# Designing a minibinder against phosphoribosylglycinamide formyltransferase

The target is a bacterial phosphoribosylglycinamide formyltransferase, or possibly one domain of it: MTAKEYVKILLAKEGITLKELARIASENSSKKFTLDGLSHKMRLGTLRFEDFELFAKILGYEIDLKKVSDE

The starting binder has 82 residues: MEVSVLRGDDGEPFVYFTVPGEPSPATKKKIRRELRELLEEAGVPVDYLALLAFKPEKNTYIVIIEVDEEELEKILKKLKKQ

A model of the two together, with the target as the first chain:
Amino acid sequence: MTAKEYVKILLAKEGITLKELARIASENSSKKFTLDGLSHKMRLGTLRFEDFELFAKILGYEIDLKKVSDE
Amino acid sequence: MEVSVLRGDDGEPFVYFTVPGEPSPATKKKIRRELRELLEEAGVPVDYLALLAFKPEKNTYIVIIEVDEEELEKILKKLKKQ
């Protein structure tokens, strides 16, 4: 499982494109993101979970990853 | 609770739920309990990882689990019964 599916869900919920995500992330972090770079990582399945976490945080989400059974 | 499905490149389903809720540990715990109960009642394992994404400005949680096709069918059948 790659982070690509989480990013797709995030884009759908925010109603934004991958290009818009790249712009927003570049404006709100010390890293530069381009549409081409993100698109490449999504096609190759090389997008890391940390990248998803950064995008979600920039868009105002708090992320928690737990087993369904955990308390 | 709104349910949607997204499929990855290898066809594996991701089920995600949109759940209104306050920004509190108690609400997160309640949502996880409700998800666990749904999965148990549908006959789906409860040891899967669930991602909770919370947006405070909207008082809304997005809860994401990756399942297989049989589990997806069981979940959707259970929800449709409601």

At the site, the binder's third strand and the loop before it pair with the target backbone from Glu62 to Ser69. The binder's sheet faces the target helix bearing Glu5, Lys8, Ile9 and Lys13, while its first helix meets the target's tail.

All structures and binding effects here are computed, not measured. Each mutant is built on, and compared with, the best design so far, called the current lead.

## The pairing strand

What does E2R/K55D do to complex formation? It is predicted to be strongly disfavoured. Binder Glu2 only grazes target Lys13, but Lys55 forms a salt bridge with target Glu14, hydrogen-bonds to the target's Leu59 backbone and rests against its Tyr61. The mutant cannot be placed reliably. An aspartate might repel target Glu14, though neither swap is tested alone.

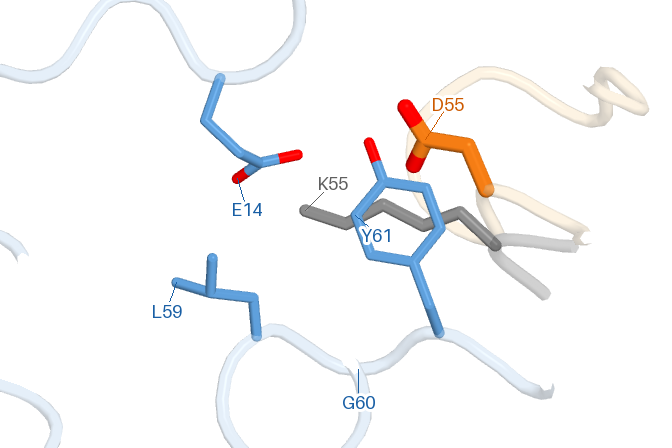
K55D, laid onto the earlier pose near target Glu14, Leu59, Gly60 and Tyr61, with the old side chain gray, the new orange and target residues blue. Throughout, dashed lines are the polar contacts of just the one model drawn; some don't hold up in repeat predictions, and the text doesn't count them.

Does L52I/K55H sacrifice binding strength? No, predicted strength improves, and this becomes the current lead. Binder Ile52 keeps the backbone bond to target Asp64. His55 retains the contacts with target Leu59 and Tyr61 and adds Gly60, while binder Lys58 takes over the salt bridge to target Glu14. The ring may suit this turn, but the swaps share the credit.

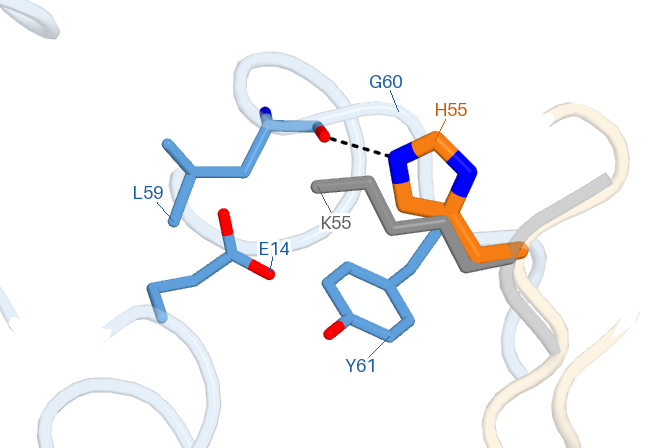
K55H with target Glu14, Leu59, Gly60 and Tyr61.

What would you expect from L51V? Expect roughly unchanged binding, so leucine stays. Valine gives up target Ile63 and Leu65 but still reaches the target's Tyr6, Phe49 and Phe52. Covering that aromatic cluster may be the main job here.

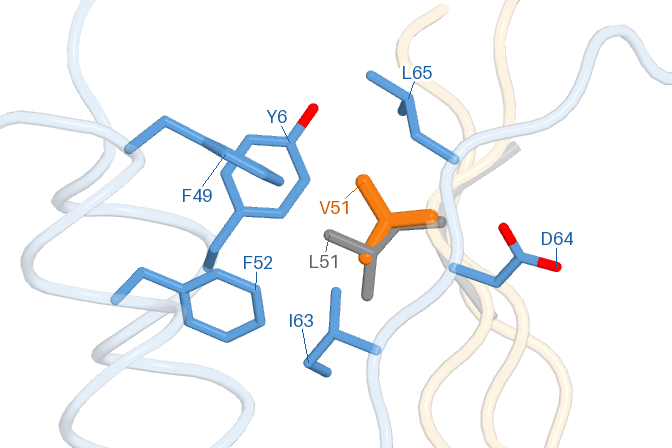
L51V with target Tyr6, Phe49, Phe52, Ile63, Asp64 and Leu65.

Is Y48E/I52V a stronger binder than the current lead, or a weaker one? Neither: it is predicted to bind equivalently and is not kept. Before and after, these positions bond to target Val68 and Asp64 through the backbone, which may explain the tolerance.

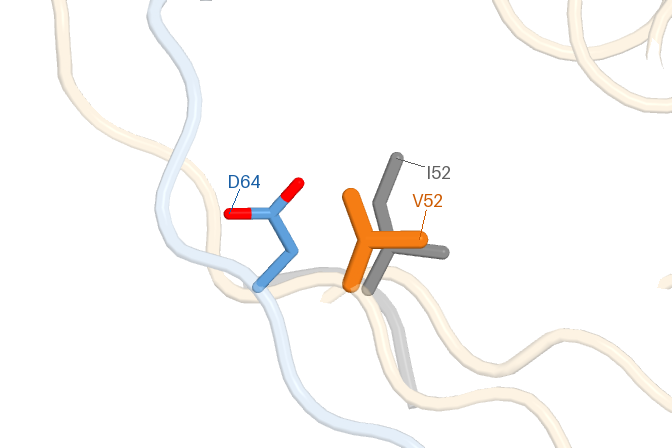
I52V with target Asp64.

## The sheet face and its edge

Does L6M/T18A give better affinity? No, predicted affinity is far poorer. Binder Leu6 lies against target Glu5, Lys8 and Ile9, and methionine loses the first of these. Alanine lacks the hydroxyl of binder Thr18, and the hydrogen bond to target Lys13 disappears. Either loss could matter.

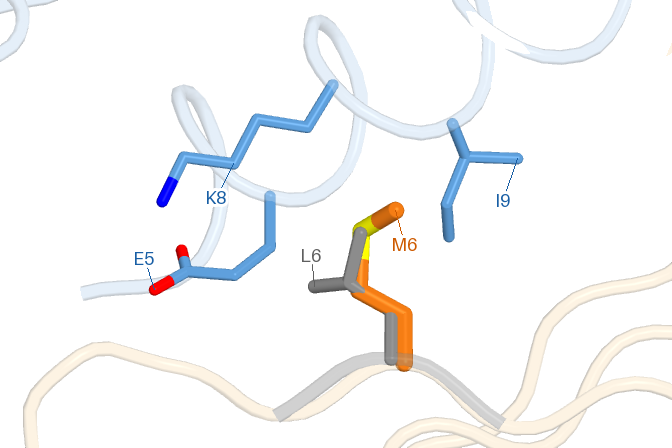
L6M with target Glu5, Lys8 and Ile9.

How does complex formation fare with L6E/H55N? It is predicted to be heavily disfavoured. Binder Glu6 gains a salt bridge to target Lys8 but loses the packing against target Glu5. Asn55 keeps target Tyr61 while losing Gly60 and the bond to the Leu59 backbone. The new charge pair apparently cannot offset a looser fit in two places.

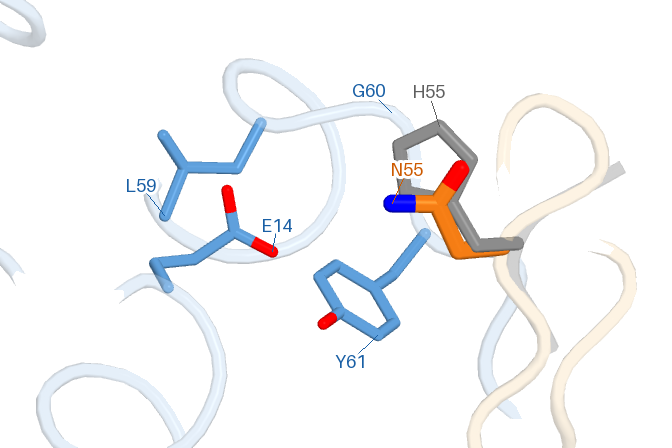
H55N with target Glu14, Leu59, Gly60 and Tyr61.

Does K28E/L49A cost binding strength? Yes, predicted strength falls. Binder Lys28 only brushes target Asp64, and glutamate puts a like charge beside it. Binder Leu49 lies along target Lys66 and Lys67, whose long side chains offer hydrocarbon surface that alanine scarcely reaches. Repulsion and lost packing are both plausible causes.

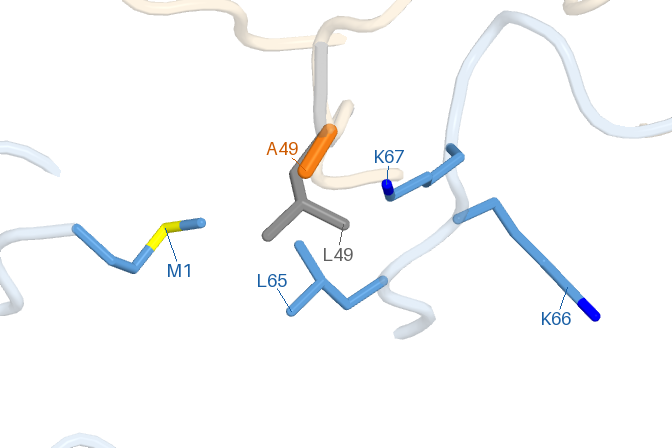
L49A with target Met1, Leu65, Lys66 and Lys67.

What should happen with Y16M/F54H? Expect much weaker binding. Binder Tyr16 covers target Ile9 and Lys13, whereas methionine covers only the lysine. His54 keeps the backbone bond to target Glu62, but binder Ala53 loses target Tyr61 and binder Leu6 loses target Lys8. Uncovering the target's nonpolar Ile9 may hurt, though the histidine could contribute too.

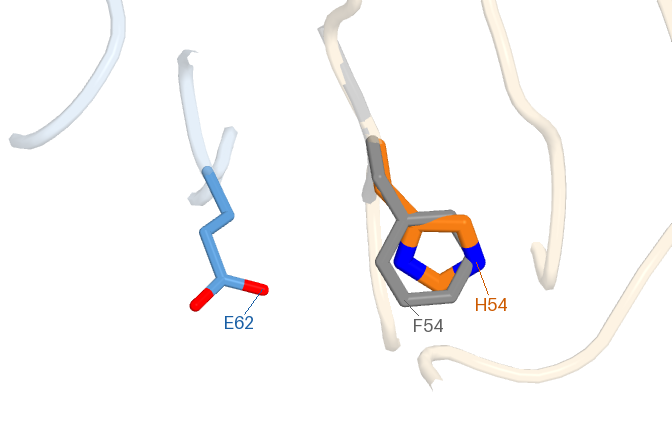
F54H with target Glu62.

## The first helix and the neighbouring sheet

Which describes E37R, stronger or weaker? Neither: modelled binding is equivalent, and the current lead stands. Neither side chain makes a lasting contact with the target, which probably explains why reversing the charge matters so little.

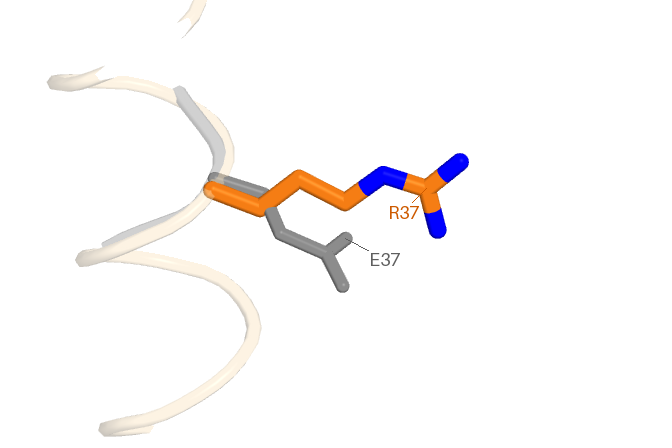
E37R, with no target residue close enough to draw.

Does F54S improve affinity? Yes, predicted affinity is better, and the swap joins the current lead. Serine keeps the backbone pairing with target Glu62 and adds a hydrogen bond to that residue's backbone. Elsewhere, binder Thr18 settles against target Lys13, while target Asp64 gains packing from binder Lys28 and a salt bridge from binder Arg32. A small hydroxyl side chain may let the strands seat better.

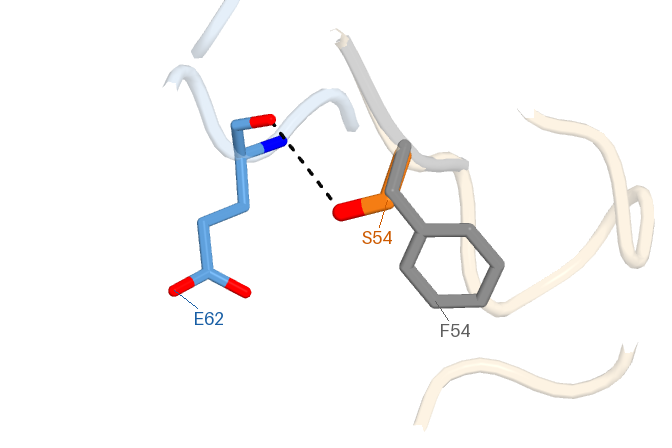
F54S with target Glu62.

What does L6E alone do to complex formation? It is predicted to be disfavoured. Glutamate again trades packing against target Glu5 for a salt bridge with target Lys8. Binder Asp9 loses its own bridge to that lysine, and binder Lys28 and Arg32 let go of target Asp64. Although this patch of helix is charged, it seems to prefer a nonpolar partner at position 6.

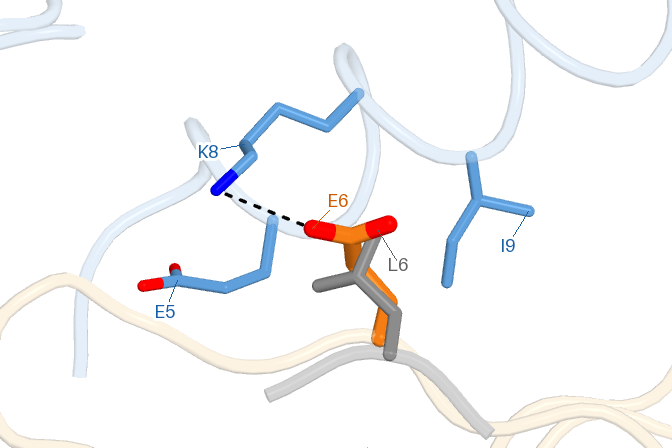
L6E with target Glu5, Lys8 and Ile9.

Does A26R sacrifice strength? No, predicted strength is preserved, though the swap is not adopted. Neither alanine nor arginine engages the target steadily, so there is probably little to gain or lose.

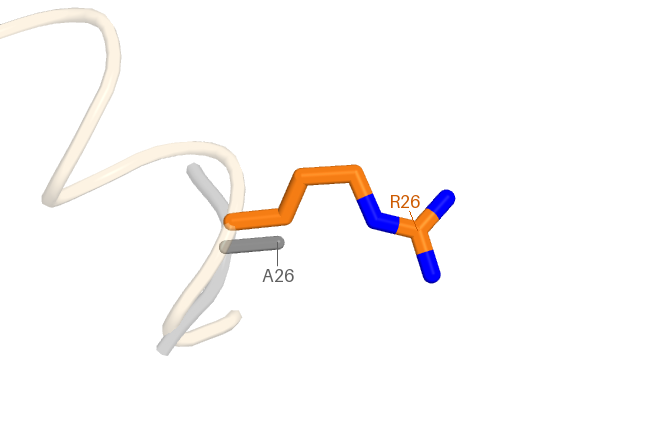
A26R, with no target residue near enough to show.

## Around the target's two ends

What would you expect of V46L/N59R? Expect stronger binding, probably, and this mutant becomes the current lead. Leu46 keeps valine's packing against target Val68 and Ser69 and its hydrogen bonds to the latter, while binder position 59 has no steady contact either way. Binder Arg32 shifts from target Asp64 to lie against target Lys66 and bond to the Lys67 backbone. The swapped residues' own contacts do not explain the gain.

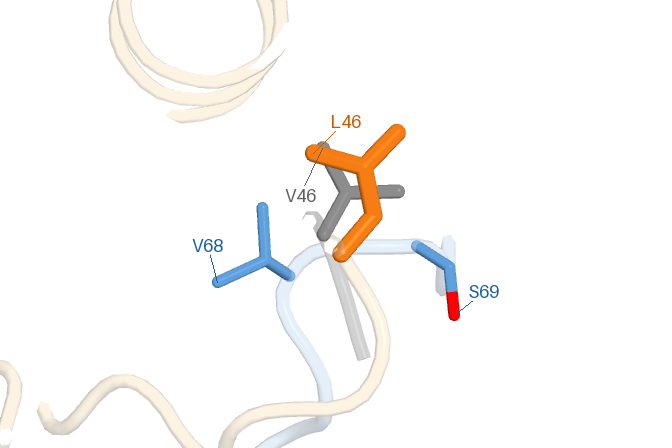
V46L with target Val68 and Ser69.

Is Y48F/I52V stronger or weaker than the current lead? It is predicted to be far weaker. Both positions keep their backbone bonds, and Phe48 even adds packing against target Val68. However, binder Arg32 loses its bond to target Lys67, and binder Leu46 loses one to target Ser69. Since I52V is tolerated alongside Y48E, phenylalanine may be disturbing the loop, but the lead has changed since that comparison.

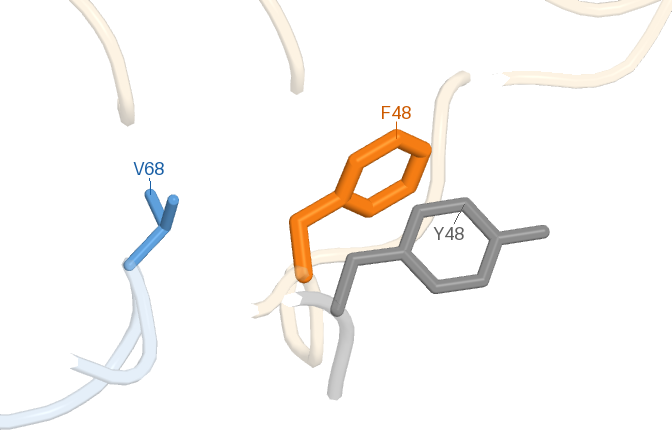
Y48F with target Val68.

Does L6F/L35I bring better affinity? No, computed affinity is far poorer. Phenylalanine keeps target Glu5 and Ile9 but loses Lys8, and binder Asp9 now sits near the like charge of target Glu5. Ile35 loses leucine's faint touch on target Val68, and hydrogen bonds from binder Arg32 and Leu46 to the target's tail also drop away. Either region could be responsible.

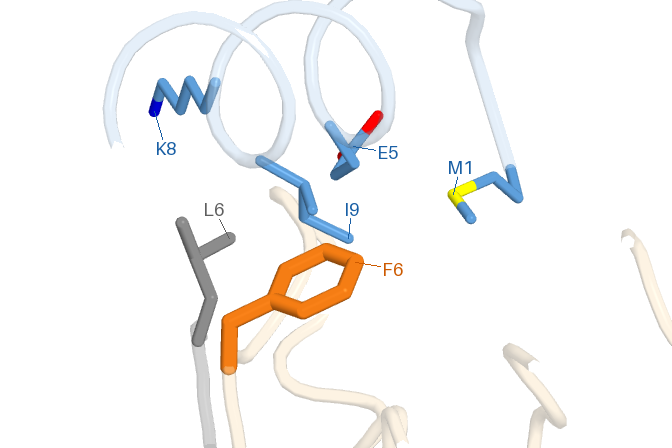
L6F with target Met1, Glu5, Lys8 and Ile9.

How does L46M/P56A affect complex formation? It is predicted to be disfavoured. Met46 still meets target Val68 and pairs with the Ser69 backbone, but loses its packing and another hydrogen bond with that serine. Binder Arg32 trades target Lys66, Lys67 and Asp70 for Glu71. Position 56 hardly meets the target either way, although removing proline might loosen the binder's loop.

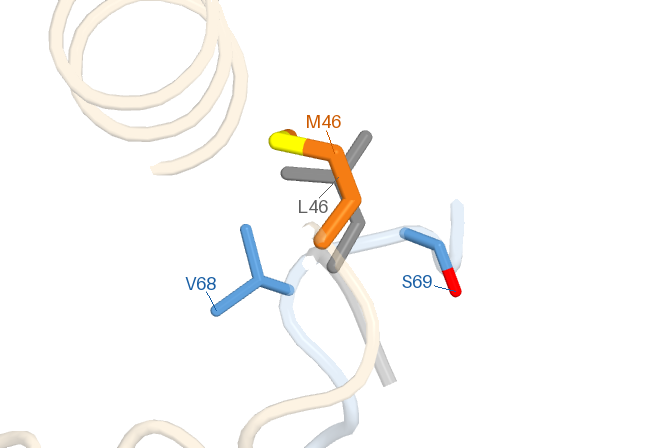
L46M with target Val68 and Ser69.

## The whole interface

The best design carries V46L/L52I/F54S/K55H/N59R and is predicted to bind far better than the start, with a confidently modelled interface: MEVSVLRGDDGEPFVYFTVPGEPSPATKKKIRRELRELLEEAGVPLDYLALIASHPEKRTYIVIIEVDEEELEKILKKLKKQ

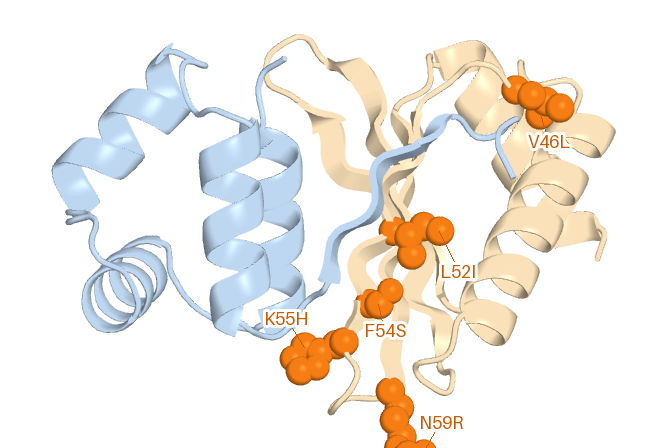
The final complex, with the target pale blue, the binder pale orange and side chains that differ from the start as orange spheres.

So what does this target want? The predictions favour a binder strand paired with the target's exposed backbone and supported by nonpolar side chains: Leu49 along the target's lysines, and leucine or valine at 51 against its aromatic cluster. At the strand's end they favour a small, polar Ser54, the only gain traced to a single swap. Binder His55 against the target's turn is favoured together with Ile52, as is Leu46 at the target's tail together with Arg59.

Against the target helix, the predictions favour keeping the binder's aliphatic Leu6, aromatic Tyr16 and hydrogen-bonding Thr18. They argue against glutamate at binder position 6 and, from paired swaps only, against methionine or phenylalanine there, acids at 28 or 55, asparagine at 55, alanine at 49, methionine at 46 and phenylalanine at 48. Arginine at binder position 26 or 37, away from the contact surface, is predicted to make little difference.